Researcher: The target is the ParE1/3/4 toxin from Sphingomonadales: MAHIVRSPAARRDTIEIWRYVAQHDRTAADRLVRLFDSKLTMLRDEPLVGSPRPELATGLRSFVVGRYTLFYCPTGHGIELVRILHAARDIGSEQF

The starting design is an antibody Fv: VH: QVQLQQWGAGLLKPSETLSLTCGVYGESRGVFSWSWVRQPPGKRLEWIGEIELSGRTLYHPSLKSRVTISLDMSKNQFSLNLTSVTAADTAVYFCARWDDDPDEKDYPWGQGTLVTVSS VL: DIQMTQSPSFVSASVGDRVTITCRASQGVGEYLAWYQQKPGKAPKLVIYAANRLQSGVPSRFSGSGSGTEFTLTISSLQPEDFATYYCQHYYKDSSFGQGTKLEIK

Backbone model:
Amino acid sequence: MAHIVRSPAARRDTIEIWRYVAQHDRTAADRLVRLFDSKLTMLRDEPLVGSPRPELATGLRSFVVGRYTLFYCPTGHGIELVRILHAARDIGSEQF
Amino acid sequence: QVQLQQWGAGLLKPSETLSLTCGVYGESRGVFSWSWVRQPPGKRLEWIGEIELSGRTLYHPSLKSRVTISLDMSKNQFSLNLTSVTAADTAVYFCARWDDDPDEKDYPWGQGTLVTVSS
Amino acid sequence: DIQMTQSPSFVSASVGDRVTITCRASQGVGEYLAWYQQKPGKAPKLVIYAANRLQSGVPSRFSGSGSGTEFTLTISSLQPEDFATYYCQHYYKDSSFGQGTKLEIK
């Protein structure tokens, strides 16, 4: 069975994004997390859909969702979600 | 099928406040951001700003002191206020909604509103 | 503030031609790049989002590529209805549009 593994950093990213959005609208925060989960399920089943990002880290791929990017690595049995970053942040190799 | 319709006054005098509203009609599914874009006659598109589902607003740096974008989820509407207008603010103003969901079939834009700031 | 520069500003081409339009960003924008088609008197229409994803309902002769600072829009076999002005837009941090590329049919 294919799996989605969430790194510690990705779990922190999700919490931070949820908290930021929930300050303004808790229902919107819940919808956004569900949207991320929906896209991760699709990526678990089709790991090569995202774009390769070897300039950031070996094996890293990215998939844009609105103003966020899901950063993940394909595994033998699914994917590992490495980070979720908002477009307003600088994105560099040090974050991976 | 989602459609955006926009309304508001199209003729202003200098120093007045431009106020436009955009209504969203049809199925509302997904995660959205709502934006305003303008186009001066014969010139390039200019992004004004947006409001995300999170409530976060982002504005073009040259306009941020004068612009407010608001979202009213209960009316399925979002709005643009631009204060202290001058002739340089004459443009066609468009509203748009962004959705990066795989199930989304369109990225709708409003019909455009010509706003003229007279001297 | 990230500046977007398109080239060429103007293309004259025949039906069936392959057309390539380039967009350069003054700073890296990752894959936060969209392409729009605009016909006179109309609202822009999204063609490509996330640098290389074809919008639903857009013909497969359109494609996008690039990441970071350099991007291209390609029309593999130009059709009469493709006459328009094309804009790139970044949406990294804030947003801005390129100056546009007017595509005319010979």
């Amino acid at each position: 069975m294919a799996h989605i593994v969430r790194s510690p950093a990705a779990r922190r990213d999700t919490i931070e994004i949820w908290r930021y959005v929930a300050q303004h609208d808790r229902t919107a925060a819940d919808r956004l997390v569900r949207l991320f989960d929906s896209k991760l399920t699709m990526l678990r089943d089709e790991p090569l859909v995202g774009s390769p990002r070897p300039e950031l880290a070996t094996g890293l791929r990215s998939f844009v969702v609105g103003r966020y990017t899901l950063f993940y690595c394909p595994t033998g049995h699914g994917i590992e979600l490495v980070r979720i970053l908002h477009a307003a942040r600088d994105i560099g190799s040090e974050q991976f | 099928q989602v459609q955006l319709q926009q309304w508001g006054a199209g003729l202003l005098k200098p120093s007045e406040t431009l106020s436009l509203t955009c209504g969203v009609y049809g199925e509302s599914r997904g995660v959205f951001s709502w934006s305003w874009v303008r186009q001066p006659p014969g010139k390039r598109l200019e992004w004004i700003g947006e409001i995300e589902l999170s409530g976060r607003t982002l504005y073009h740096p040259s306009l941020k002191s004068r612009v407010t974008i608001s979202l009213d989820m209960s009316k399925n509407q979002f709005s643009l206020n631009l204060t202290s207008v001058t002739a340089a603010d004459t443009a066609v103003y468009f509203c748009a909604r962004w959705d990066d969901d795989p199930d989304e079939k369109d990225y709708p834009w409003g019909q455009g509103t010509l706003v003229t700031v007279s001297s | 503030d990230i500046q977007m520069t398109q080239s060429p500003s103007f293309v004259s081409a025949s039906v069936g031609d392959r057309v390539t339009i380039t967009c350069r960003a003054s700073q890296g924008v990752g894959e936060y790049l969209a392409w729009y088609q605009q016909k006179p008197g109309k609202a822009p229409k999204l063609v490509i989002y996330a640098a290389n994803r074809l919008q639903s309902g857009v013909p497969s002769r359109f494609s996008g590529s690039g990441s970071g600072t350099e991007f291209t829009l390609t029309i593999s076999s130009l059709q009469p209805e493709d006459f328009a002005t094309y804009y790139c837009q970044h949406y990294y941090k804030d947003s801005s549009f390129g100056q546009g590329t007017k595509l005319e049919i010979k």

Where does it sit?

Modeller: Across the target's helical residues from Tyr20 to Lys39, the strands and turn from Ser62 to Thr69, and the stretch from His86 to Ile91. All structures and outcomes here are computed, not measured. VH and VL mark antibody residues, numbered sequentially along each chain.

Researcher: The first step puts methionine in place of VH Ser54 and histidine in place of VH Arg56, both in CDR-H2. What happens?

Modeller: The pair scores below the start. Ser54 only grazes target Tyr20, Val21 and His24, while Arg56 lies against target His86 and hydrogen-bonds to it. The variant has no reliable pose, so its contacts are unknown, and neither replacement can be singled out.

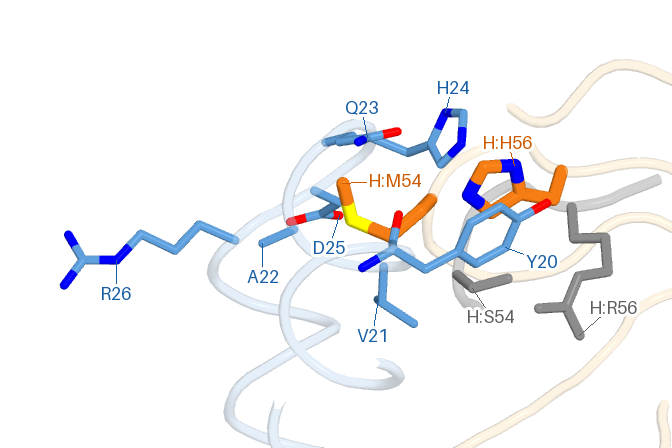
VH Ser54 to methionine and Arg56 to histidine, overlaid on the earlier pose near target Tyr20 to Arg26, with old side chains gray, new ones orange and target residues blue. Dashes in these pictures mark polar contacts in a single prediction; the text counts only contacts that most of the models share.

Researcher: What about aspartate in place of VH Glu50?

Modeller: It scores about level with the start, which remains the working design. Both acids form a salt bridge with target Arg67, suggesting that the charge matters more than the exact reach.

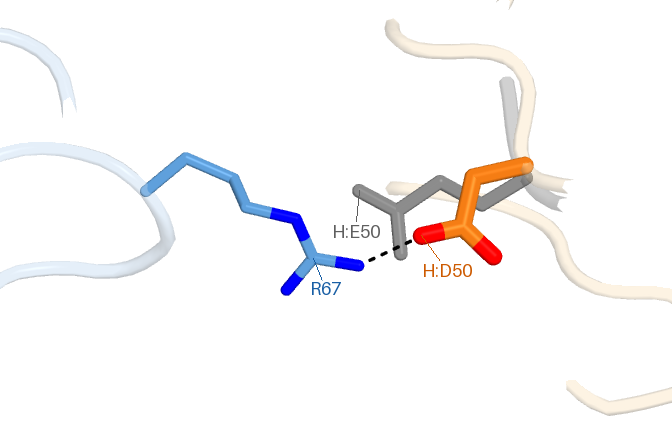
Aspartate in place of VH Glu50, with target Arg67.

Researcher: And aspartate in place of VL Tyr32, in CDR-L1?

Modeller: That is predicted to destabilize the complex. The tyrosine rests on target Val64 and Ala87 and hydrogen-bonds to Thr69. Aspartate yields no dependable pose, but a charge is plausibly costly against those nonpolar side chains.

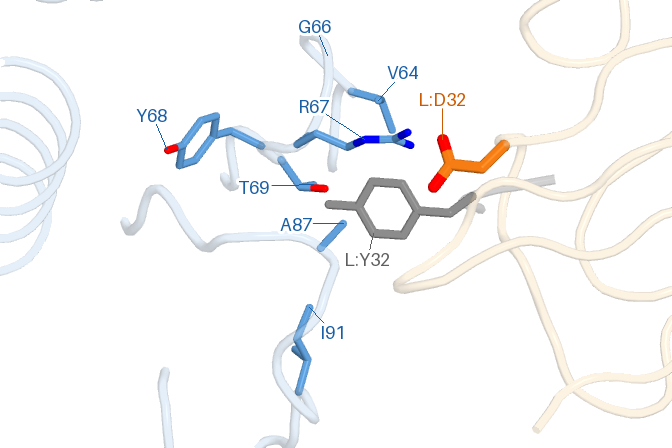
Aspartate in place of VL Tyr32, with target Val64, Thr69 and Ala87.

Researcher: How does leucine in place of VH Ser54 do alone?

Modeller: It scores much like the working design and is not kept. Leucine makes fuller contact than serine, against target Tyr20, Gln23 and His24. However, VH Glu52 and Arg56 lose their hydrogen bonds to target His86, so gains and losses may cancel.

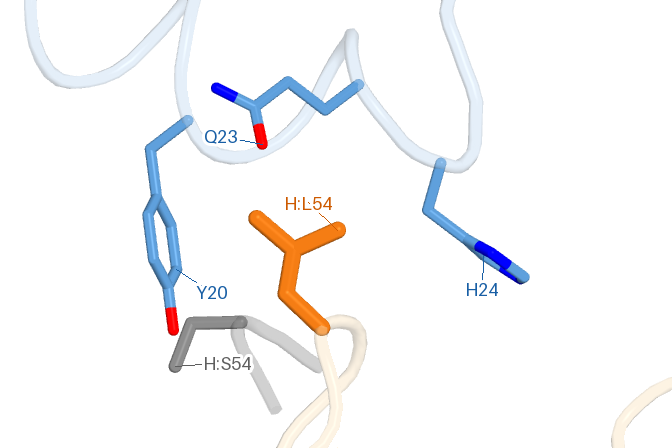
Leucine in place of VH Ser54, with target Tyr20, Gln23 and His24 and the old binder overlaid on the new pose.

Researcher: What comes of aspartate in place of VH Arg29 together with leucine in place of VL Tyr32?

Modeller: This step scores far above the start and becomes the working design. In CDR-H1, Arg29 has no steady partner, whereas Asp29 brushes target Arg31, and the VH Gly30 backbone gains a hydrogen bond to that arginine. An acid probably suits this positive neighbour. VL Leu32 keeps the contact with target Val64 and Ala87 without the bond to Thr69, consistent with a preference for nonpolar bulk. The credit cannot be divided between the replacements.

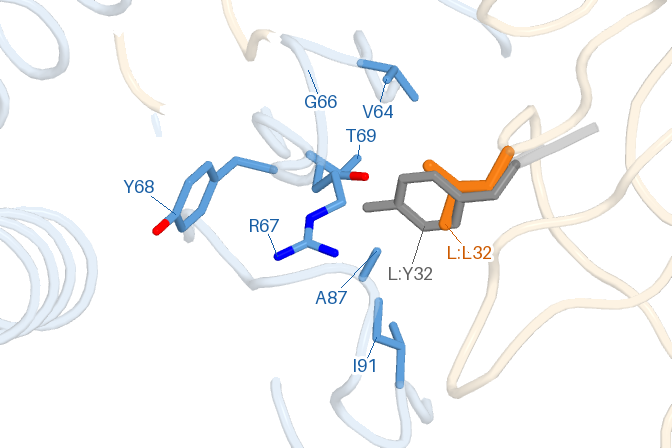
Leucine in place of VL Tyr32, with target Val64, Thr69 and Ala87.

Researcher: How does aspartate in place of VH Ser33, in CDR-H1, compare?

Modeller: It scores below the working design. Serine hardly reaches target Arg67, and aspartate forms a salt bridge with it, but the bond from VH Gly30 to target Arg31 disappears. That loss may contribute, and an added salt bridge evidently guarantees nothing.

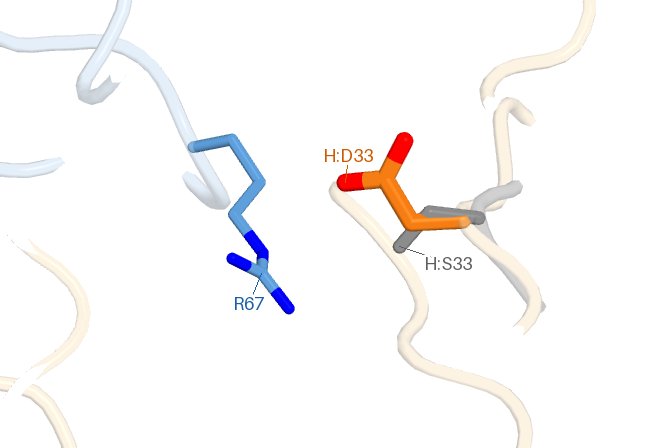
Aspartate in place of VH Ser33, with target Arg67.

Researcher: What does proline in place of VL Lys93 do in CDR-L3?

Modeller: It is predicted to destabilize the complex greatly. Lys93 shares a backbone hydrogen bond with target Ala87, lies against Arg89 and Asp90, and forms a salt bridge with Asp90. No reliable pose emerges with proline, which lacks both the charge and a backbone NH, and could also distort the loop.

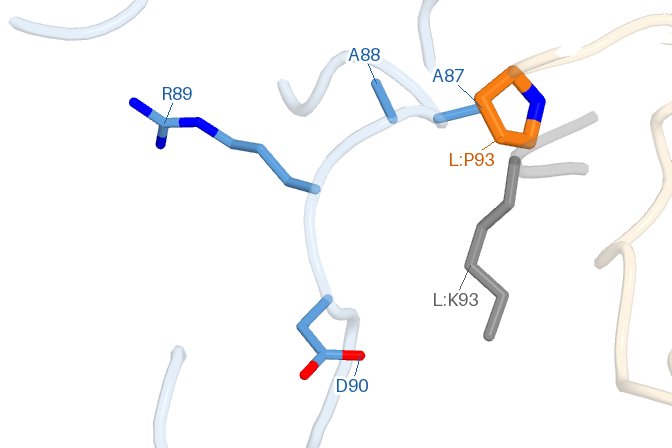
Proline in place of VL Lys93, with target Ala87 to Asp90.

Researcher: And leucine in place of VH Glu52, in CDR-H2?

Modeller: The variant scores far below the working design. Glutamate hydrogen-bonds to target His86, while leucine cannot and merely skims Arg67. VL contacts with target Ser51, Asp90 and Ile91 also go, so the glutamate may help seat the whole antibody.

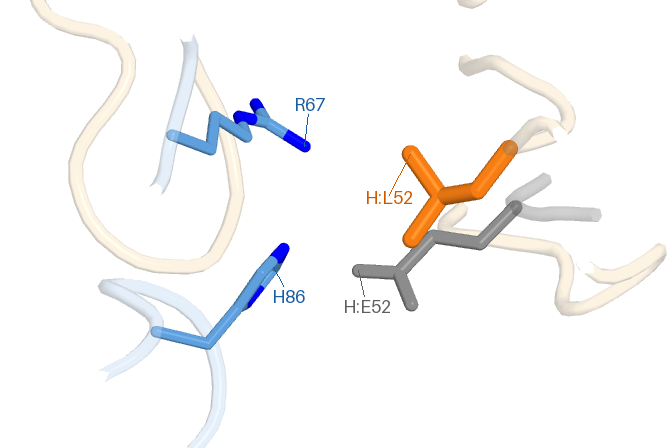
Leucine in place of VH Glu52, with target Arg67 and His86.

Researcher: How about asparagine in place of VL Lys93?

Modeller: A large destabilization is predicted. Asn93 touches target Ala88 and makes a backbone hydrogen bond to Arg67, but the links to Ala87 and Asp90 are gone. Taken with proline, this suggests that lysine's length or charge helps hold CDR-L3 against the target loop.

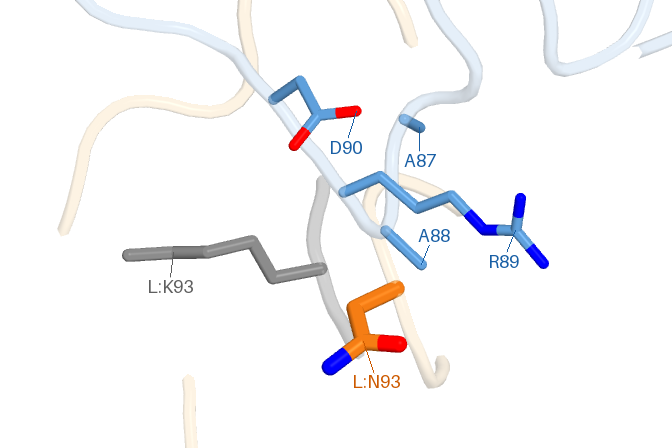
Asparagine in place of VL Lys93, with target Ala87 to Asp90.

Researcher: What follows from leucine in place of VL Gly30 plus glutamate in place of VL Arg53?

Modeller: Together they score far below the working design. Leu30 presses on target Arg53, which glycine scarcely meets. In CDR-L2, VL Arg53 lies on target Phe63 and hydrogen-bonds to the Val64 backbone, whereas glutamate finds no steady contact. The pose shifts, taking VH Val31 off target Ala28 and Leu32 and bringing VH Asp29 near the like-charged target Asp25. Either replacement could contribute.

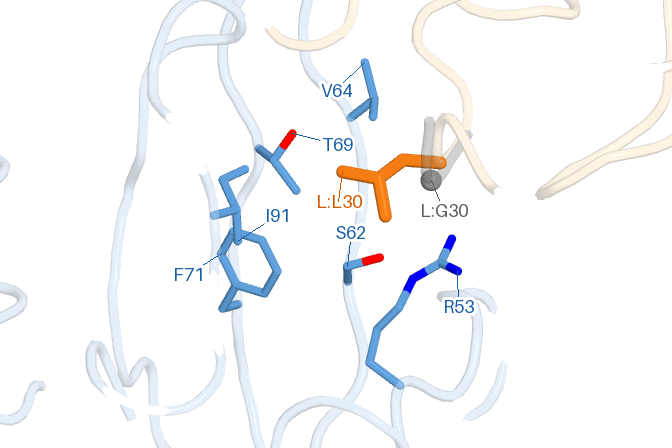
Leucine in place of VL Gly30, with target Arg53, Val64 and Ile91.

Researcher: What happens with glycine in place of VH Glu52?

Modeller: That step is predicted to destabilize the complex severely. Glycine has no side chain to bond with target His86, and the pose is uncertain. Since leucine also fares badly, the position probably needs glutamate's polar tip.

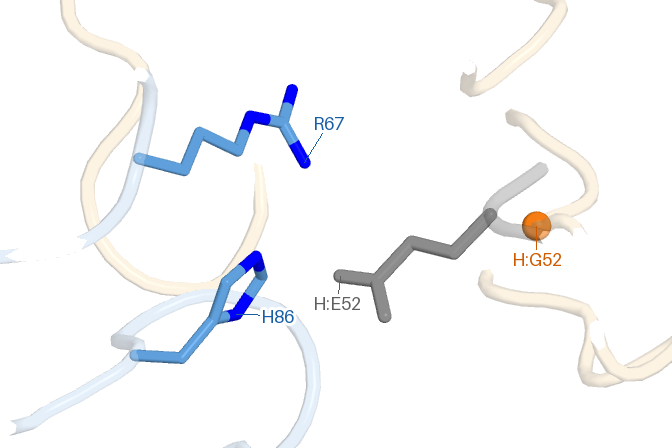
Glycine in place of VH Glu52, with target Arg67 and His86.

Researcher: And proline in place of VL Glu31, in CDR-L1?

Modeller: It scores below the working design. Glutamate hydrogen-bonds to target Ser51 and Ser62 and forms a salt bridge with target Arg53. Proline only rests against Ser51, and leaving those polar groups without this partner is the likely cost.

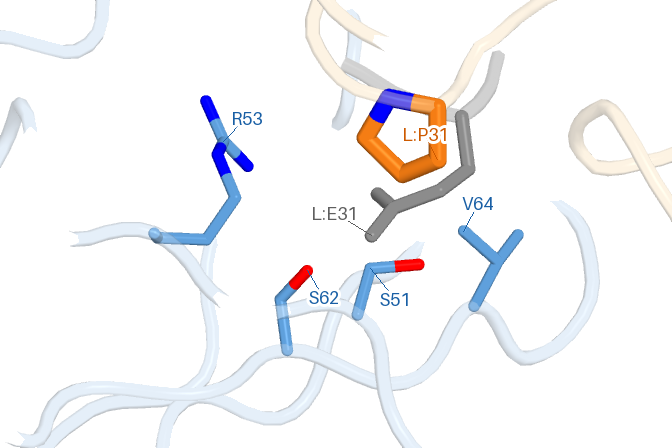
Proline in place of VL Glu31, with target Ser51, Arg53 and Ser62.

Researcher: What does tyrosine in place of VH Asp100 do in CDR-H3?

Modeller: It is predicted to stabilize the complex and is carried forward. Aspartate touches target Gly66 and Tyr68 and hydrogen-bonds to the backbone of Gly66 and Arg67. Tyrosine gives up those bonds but keeps the packing and reaches target Leu32. VH Val31 also gains contact with target Arg31 and Leu35. Covering this largely nonpolar patch seems to outweigh the lost polar links.

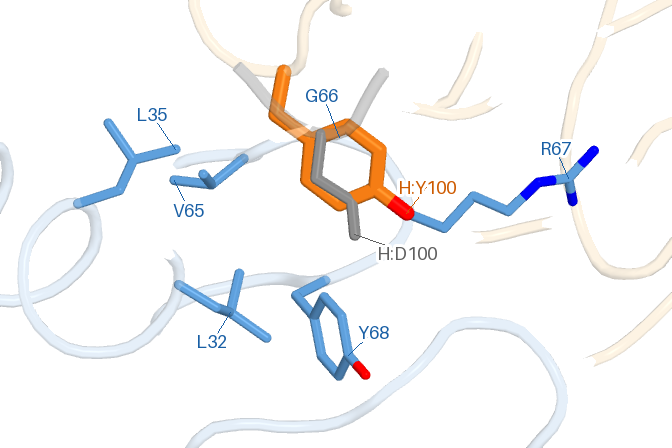
Tyrosine in place of VH Asp100, with target Leu32, Gly66 and Tyr68.

Researcher: How does phenylalanine in place of VH Arg56 fare?

Modeller: It scores above the working design and takes over that role. Both side chains contact target Tyr20 and His86. Phenylalanine loses the hydrogen bond to His86 but extends to Ala88 and Arg89, and VH Glu52 gains a salt bridge with Arg89. A nonpolar ring may fit here while sparing target Arg89 a positive neighbour.

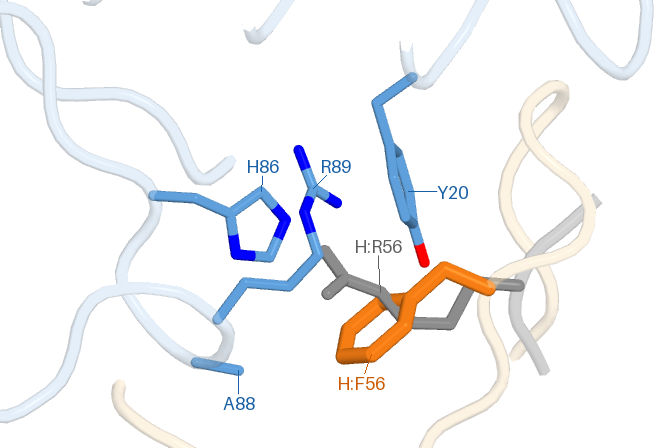
Phenylalanine in place of VH Arg56, with target Tyr20, His86, Ala88 and Arg89.

Researcher: What about phenylalanine in place of VL Tyr91, in CDR-L3?

Modeller: The prediction is that it destabilizes the complex. Either residue lies against target Arg67 and hydrogen-bonds to it through the backbone, so the local contacts don't explain the result. Farther away, VH Glu52 and Phe56 lose their hold on target Arg89.

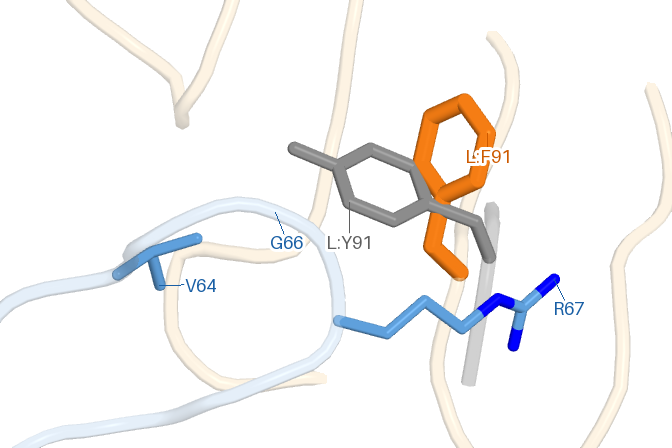
Phenylalanine in place of VL Tyr91, with target Val64, Gly66 and Arg67.

Researcher: And leucine in place of VL Gly30 on its own?

Modeller: That scores below the working design. Leucine meets target Arg53 and Ile91 where glycine only grazes Arg53, but VH Glu52 and Phe56 lose contact with target Arg89. The extra bulk may nudge the antibody out of position.

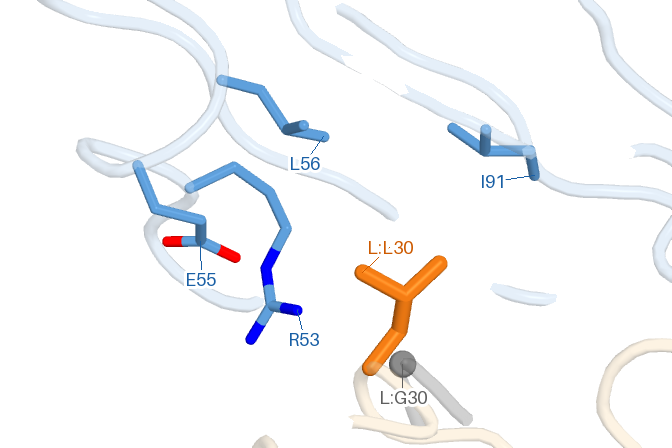
Leucine in place of VL Gly30, with target Arg53 and Ile91.

Researcher: Which design comes out best overall?

Modeller: The one carrying VH Asp29, Phe56 and Tyr100 with VL Leu32. It scores far above the start, and its predicted interface is confident.

Its sequence is: VH: QVQLQQWGAGLLKPSETLSLTCGVYGESDGVFSWSWVRQPPGKRLEWIGEIELSGFTLYHPSLKSRVTISLDMSKNQFSLNLTSVTAADTAVYFCARWDYDPDEKDYPWGQGTLVTVSS VL: DIQMTQSPSFVSASVGDRVTITCRASQGVGELLAWYQQKPGKAPKLVIYAANRLQSGVPSRFSGSGSGTEFTLTISSLQPEDFATYYCQHYYKDSSFGQGTKLEIK

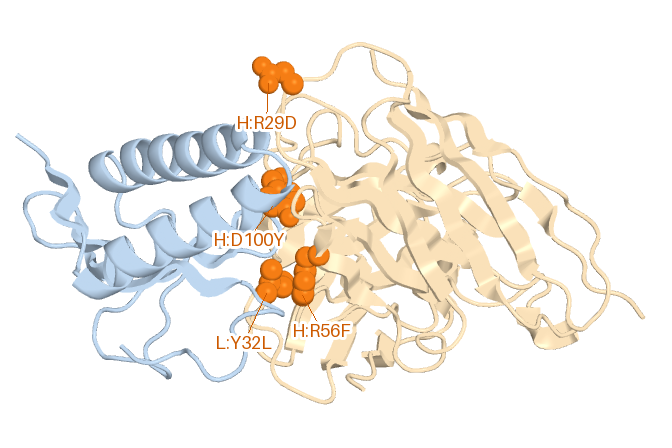
The final complex, with the target pale blue, the binder pale orange and side chains that differ from the start as orange spheres.

Researcher: So what does this target want from a binder?

Modeller: The predictions favor nonpolar packing surrounded by well-placed charges. Aromatic rings suit VH position 100, against target Leu32 and Val65 to Tyr68, and VH position 56, among target Tyr20, His86, Ala88 and Arg89. Leucine suits VL position 32, over target Val64 and Ala87, though it is only seen together with VH Asp29, which ends up in a salt bridge with target Arg31.

They also favor an acid at VH position 50 for target Arg67, VH Glu52 for target His86 and Arg89, and VL Glu31 for target Ser51 and Ser62. VL Lys93 and Tyr91 are worth keeping, and so, less certainly, is VL Arg53.

They disfavor aspartate at VL position 32 or VH position 33, leucine at VL position 30, and proline at VL positions 31 and 93. Above all, they argue against giving up VH Glu52 or VL Lys93.